# Mutating a minibinder against a Paenibacillaceae response regulatory domain

A methionine on a target helix, flanked by glutamates and lying near a short strand, marks this binding site. The target is a response regulatory domain-containing protein from Paenibacillaceae, and the binder is a helical minibinder of 65 residues. All structures and effects described here come from computation, not from experiment.

Target sequence: MHVFLDDYRSCPKGFVLATNAEECLMLLREGDIDILSLDYELGPDSMNGGEVAAAIVREGLYPRQIYLHTSSMYGKRQMYEMLYCNKPDSVVIHNGPMTVEVMLGVAAEVEKL

Starting binder: QRKKRFEDQLQQALADSRQANKDAEDALIAAGVGPKERKKIMLPIKAANMKKLAARLRRIRKKFA

The predicted pose of the binder on its target:
Amino acid sequence: MHVFLDDYRSCPKGFVLATNAEECLMLLREGDIDILSLDYELGPDSMNGGEVAAAIVREGLYPRQIYLHTSSMYGKRQMYEMLYCNKPDSVVIHNGPMTVEVMLGVAAEVEKL
Amino acid sequence: QRKKRFEDQLQQALADSRQANKDAEDALIAAGVGPKERKKIMLPIKAANMKKLAARLRRIRKKFA
């Protein structure tokens, strides 16, 4: 399963959309996640992506890959450093958004099903 | 196809929860409740809908386990 955490952007094809931190954490606890793409800013009165990153570390909820698609340089750095410093060896943390190639690859996988 | 059906049910559960929150806030707007008071009233409503969502997601996961 692939998860896209964002409160306003369109969800890429082949991803399950989480629109807030609570939805994302529920998916992390209940599902086997391959790709997670995180945003930092999730609305003015909501937990941010940094709190999701902290919960991943605290509870050992790492997906196989994490991308960071936030426009917040501070948020991206905070999430990246926290996730990277605590990750299992098998997990890849990307310091940036998914490439077009990655997104097209996921979309093509869904169309074959 | 089992993986796609599982993901479809997860997506529907999330969408239904979002719709419940939207419907509740729309009712407050129709009643003339201002933005500051709406946020205050919506907080417990969103918490209750989140608990229902969590229970529904656990049932879906168990069904496809």

The binder's first helix runs along target residues Phe15 to Thr19 and Glu23, while its second covers target Met26 and reaches Glu30. Each trial mutates the parent sequence, meaning the best binder so far, and is compared with it.

Trial 1. The mutations p.Arg18Gly and p.Leu53Ile involve both helices. Binder Arg18 hydrogen-bonds to the target's Leu17 backbone and Thr19 and pairs with Glu23, while binder Leu53 rests on target Met26. Provided both are present, the binder's predicted hold stays about the same, and the parent sequence is retained. Gly18 makes no lasting contact, and Ile53 still meets Met26. New packing by binder Leu10 and Met50 may offset the losses.

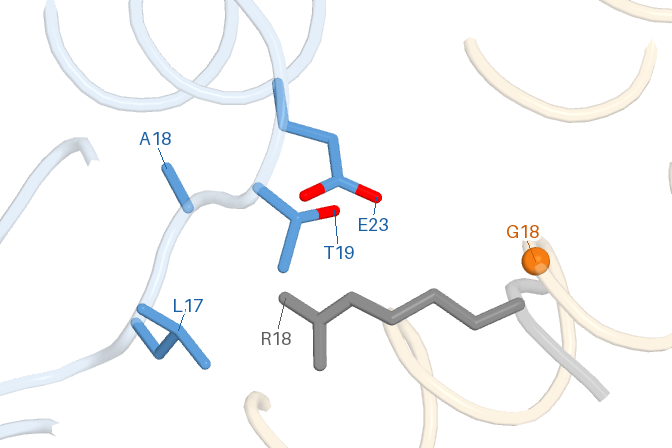
The site of p.Arg18Gly, with the old residue gray, the new one orange, and target Leu17, Thr19 and Glu23 blue. Each close-up shows one of several predicted models, with close polar atoms joined by dashes; the text follows the consensus of the predictions, so the two can differ.

Trial 2. Here p.Leu53Ile accompanies p.Glu7Val, which replaces a first-helix glutamate lying against target Val16. Following these mutations, the binder is predicted to bind far more tightly, and both are carried forward. Val7 meets target Gly14, Ile53 stays on Met26, and binder Lys3 and Lys4 reach target Val110. Valine may suit this nonpolar patch better than a charge does, although it is not tested alone.

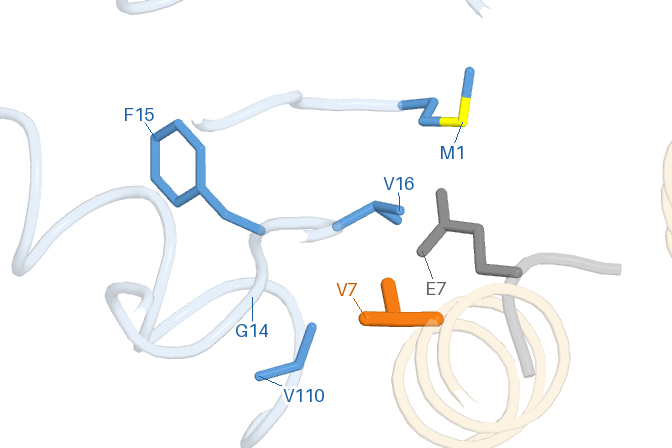
The mutation p.Glu7Val beside target Gly14, Val16 and Val110.

Trial 3. The pair p.Gln11Leu and p.Arg58His replaces a glutamine bonded to the backbone of target Phe15 and Leu17, and an arginine paired with target Glu30. After these mutations, the computed affinity is far lower, so neither is kept. Leu11 touches target Val16, but its side chain cannot hydrogen-bond, and His58 only grazes Glu30. Either lost polar interaction could contribute.

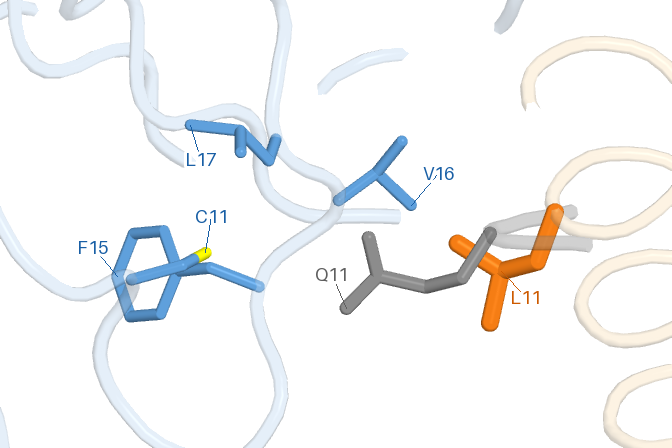
The mutation p.Gln11Leu with target Phe15, Val16 and Leu17.

Trial 4. On its own, p.Gln11Asn shortens that backbone-bonding glutamine of the first helix. Provided it is present, the modelled hold tightens greatly, and Asn11 enters the parent sequence. Its target partners remain Phe15, Val16 and Leu17, so the contacts do not explain the gain. A shorter amide may fit better or give up less freedom on binding.

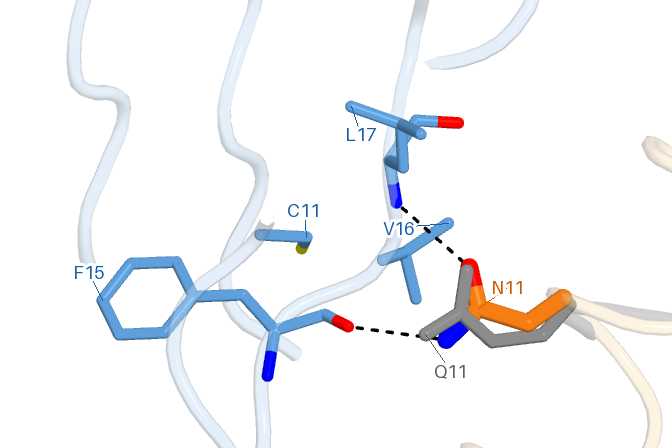
The mutation p.Gln11Asn with target Phe15, Val16 and Leu17.

Trial 5. In the first helix, p.Leu14Phe and p.Arg18Thr alter neighbors that both touch target Glu23, the arginine also bonding to Leu17 and Thr19. Following these mutations, the binder is expected to bind far less tightly, and both are dropped. Phe14 spreads over target Val16, Glu23 and Leu27, while Thr18 scarcely reaches the surface. Since losing Arg18 is tolerated in trial 1, crowding by the ring is a plausible cause.

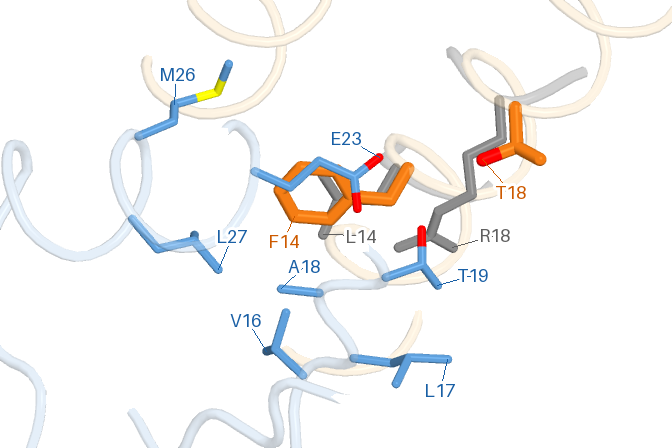
The mutations p.Leu14Phe and p.Arg18Thr near target Val16, Thr19, Glu23 and Leu27.

Trial 6. With p.Asn11Met and p.Leu14Asn, the amide facing the target backbone turns nonpolar and the leucine on target Glu23 turns polar. After this exchange, the predicted affinity is far lower, and the parent sequence stands. The variant cannot be placed reliably on the target, so its contacts are unknown, though methionine could not reproduce the amide's hydrogen bonds.

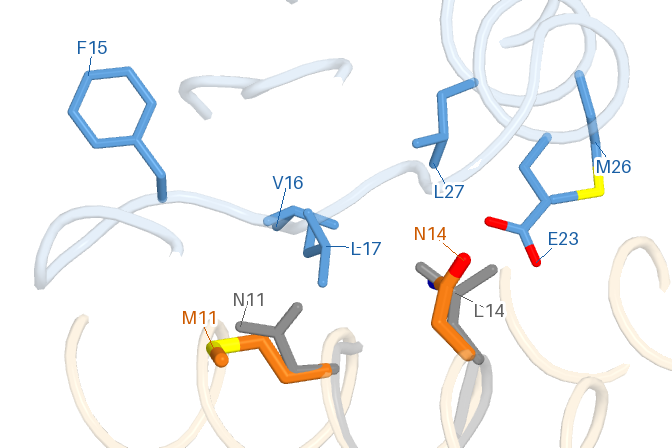
The mutations p.Asn11Met and p.Leu14Asn, laid onto the parent's pose, near target Phe15, Leu17 and Glu23.

Trial 7. In the second helix, p.Ile53Leu restores leucine over target Met26, and p.Arg61Ile removes an arginine bonded to the backbone of target Glu30 and Gly31. Provided both are present, the hold is predicted to tighten, and both are kept. Leu53 remains on Met26, and Ile61 lies against target Met1 and Glu30. Nonpolar packing may improve, but the credit cannot be divided.

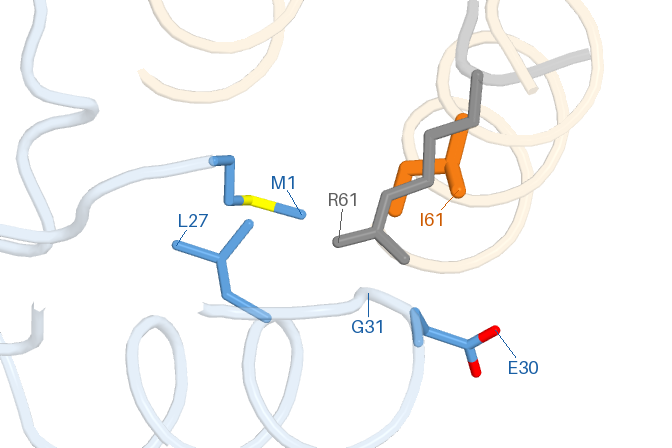
The mutation p.Arg61Ile beside target Met1, Glu30 and Gly31.

Trial 8. The mutations p.Gln1Ser and p.Leu57Val change the binder's tip, which brushes target Lys112 and Leu113, and a second-helix leucine on target Met26 and Leu27. Following them, the binder is modelled to bind more tightly and becomes the parent sequence. Ser1 hydrogen-bonds to the backbone of target Val110, and Val57 keeps only Met26. An anchored terminus or an easier fit could be responsible.

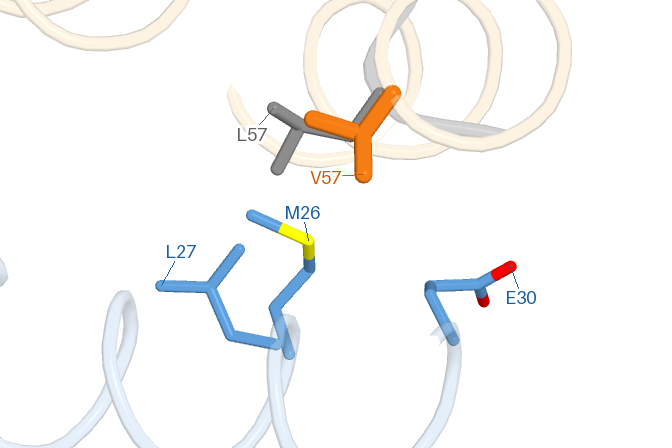
The mutation p.Leu57Val with target Met26, Leu27 and Glu30.

Trial 9. Together, p.Lys3Ile and p.Arg58Tyr replace residues that form salt bridges with target Glu109 and Glu30, respectively. After these mutations, the computed affinity is about the same, and neither is adopted. Ile3 leans on target Glu109 and Val110, while Tyr58 hardly meets Glu30. The bridges may be worth little, or new packing may compensate.

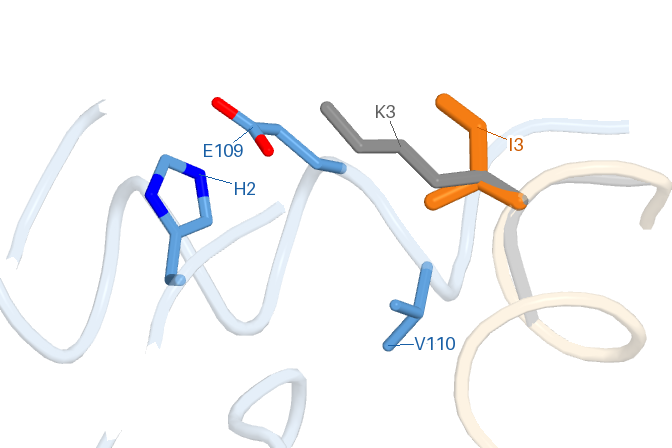
The mutation p.Lys3Ile near target Glu109 and Val110.

Trial 10. Next, p.Arg18Lys and p.Val57Asn alter the arginine on target Leu17, Thr19 and Glu23 and the valine on target Met26. Provided both are present, the predicted hold loosens, so they are set aside. Lys18 keeps Thr19 and Glu23 but loses the Leu17 backbone bond. Asn57 still touches Met26, where a polar amide may be poorly repaid for shedding water.

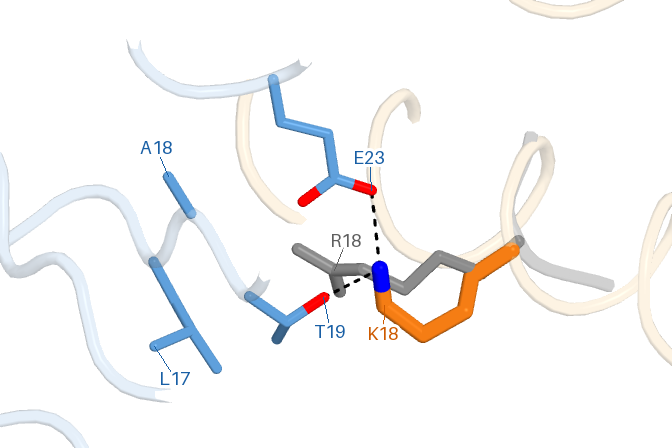
The mutation p.Arg18Lys with target Leu17, Thr19 and Glu23.

Trial 11. Alone, p.Arg58Lys exchanges the second-helix partner of target Glu30 for another positive residue. Following it, the binder is expected to bind about as tightly as the parent sequence, which stays. Lys58 makes only marginal contact with Glu30, suggesting that this salt bridge adds little and that position 11 is the likelier cause in trial 3.

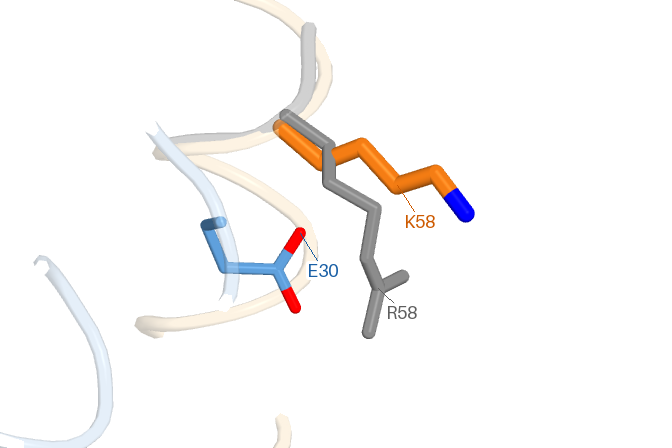
The mutation p.Arg58Lys opposite target Glu30.

Trial 12. Now p.Val7Ile enlarges the residue on target Gly14, while p.Arg58Lys again replaces the partner of target Glu30. After both, the modelled affinity is essentially unchanged, and neither is kept. Ile7 additionally reaches target Val16, and Lys58 only skims Glu30. Set beside trial 11, the extra carbon at position 7 appears neutral.

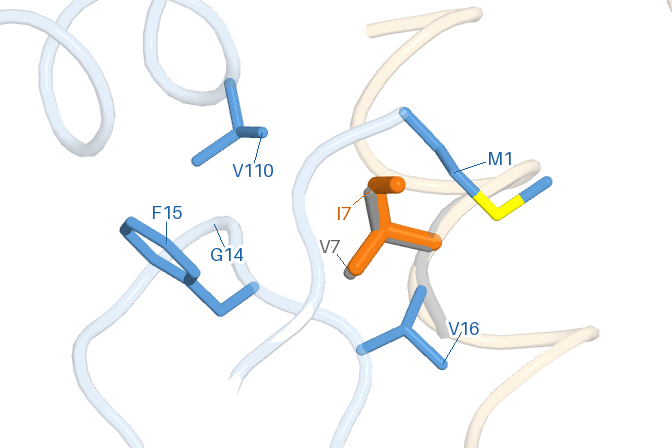
The mutation p.Val7Ile beside target Gly14 and Val16.

Trial 13. The mutations p.Leu53Glu and p.Val57Tyr replace aliphatic residues covering target Met26. Provided both are present, the computed hold loosens sharply, and the pair is discarded. Glu53 sits on Met26, Tyr57 extends across target Met1, Met26, Leu27, Glu30 and Gly31, and binder Ile61 loses Glu30. A negative charge near the target's glutamates, or crowding by the ring, may outweigh the wider contact.

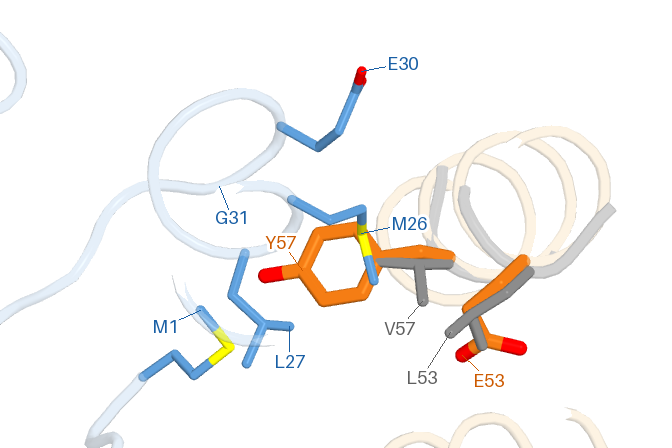
The mutations p.Leu53Glu and p.Val57Tyr around target Met26, Leu27 and Glu30.

Trial 14. The pair p.Gln9Glu and p.Asn21Thr changes first-helix residues that have no consistent target partner. Following these mutations, the binder is predicted to bind about as tightly as before, and the parent sequence remains. Neither new residue engages the target, which probably explains the result.

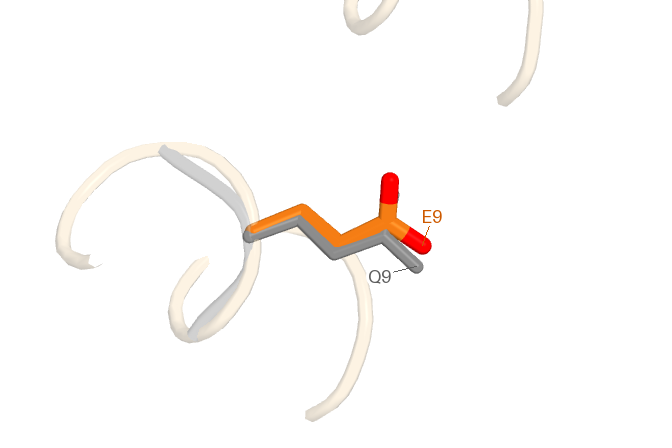
The mutation p.Gln9Glu, with no target residue near enough to draw.

Trial 15. With p.Asn11Ile and p.Arg18Ser, the side chains hydrogen-bonded to target Phe15, Leu17 and Thr19 are replaced together. After this, the predicted affinity is lower, and neither mutation is retained. Ile11 merely brushes target Phe15 and Val16, as Ser18 does target Glu23. The missing amide is the likelier cause, given trials 1, 3 and 6.

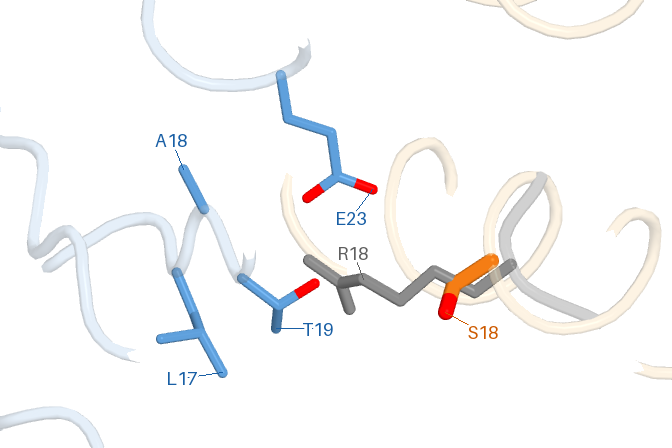
The mutation p.Arg18Ser with target Leu17, Thr19 and Glu23.

Trial 16. In the first helix, p.Val7Thr adds a hydroxyl beside target Gly14, and p.Glu25Lys reverses a charge that has no regular partner on the target. Provided both are present, the modelled hold is much the same, so the parent sequence stays. Thr7 touches target Gly14 and Phe15, perhaps because it shares valine's branched shape, and Lys25 remains unengaged.

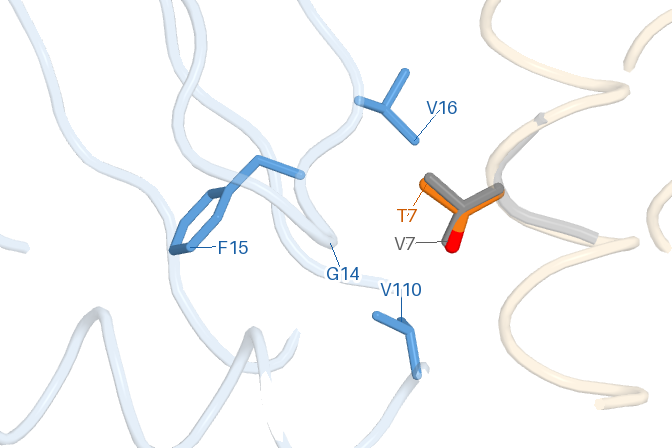
The mutation p.Val7Thr beside target Gly14, Phe15 and Val16.

Trial 17. The mutations p.Ser1Asn and p.Lys3Glu replace the serine bonded to target Val110 and the lysine paired with target Glu109. Following them, the binder is expected to bind about equally well, and neither is adopted. Asn1 bonds to the backbone of target Glu109 and Lys112, possibly offsetting repulsion between the new Glu3 and target Glu109.

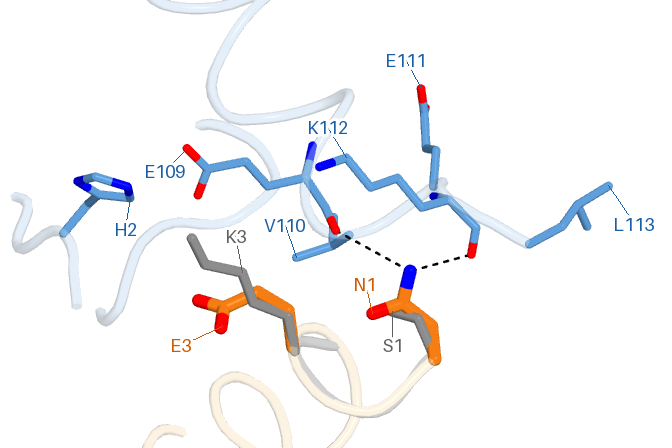
The mutations p.Ser1Asn and p.Lys3Glu near target Glu109, Val110 and Lys112.

The best design overall is that of trial 8, predicted to bind far more tightly than the start. It carries p.Gln1Ser, p.Glu7Val, p.Gln11Asn, p.Leu57Val and p.Arg61Ile.

Final binder: SRKKRFVDQLNQALADSRQANKDAEDALIAAGVGPKERKKIMLPIKAANMKKLAARVRRIIKKFA

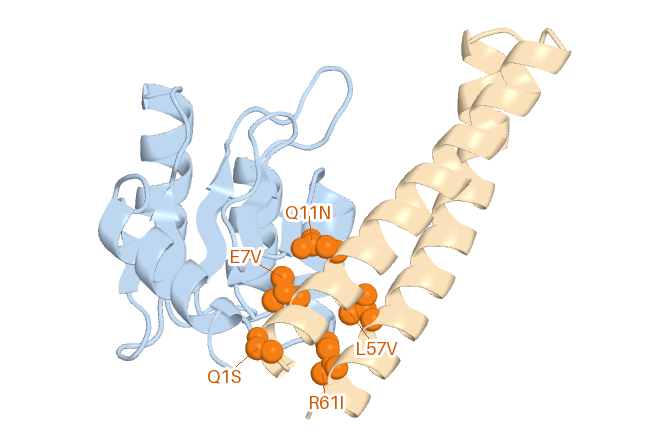
The final complex, with the target pale blue, the binder pale orange, and side chains that differ from the start as orange spheres.

Against this target, the predictions favor a short amide at binder position 11, bonded to the backbone of target Phe15 and Leu17. Around it they favor a branched, uncharged residue at position 7 (valine, isoleucine or threonine) and the existing leucine at 14. Binder Arg18 supplies a polar network, though one variant manages without it. On the second helix, they favor modest aliphatic side chains at 53, 57 and 61, covering target Met26 and its surroundings alongside the binder's untested Met50 and Ala54. Binder positions 1, 3 and 58 accept some variety. The choices to avoid, each inferred from paired mutations, are a nonpolar residue at 11, an aromatic or polar one at 14 or 57, and a negative charge at 53.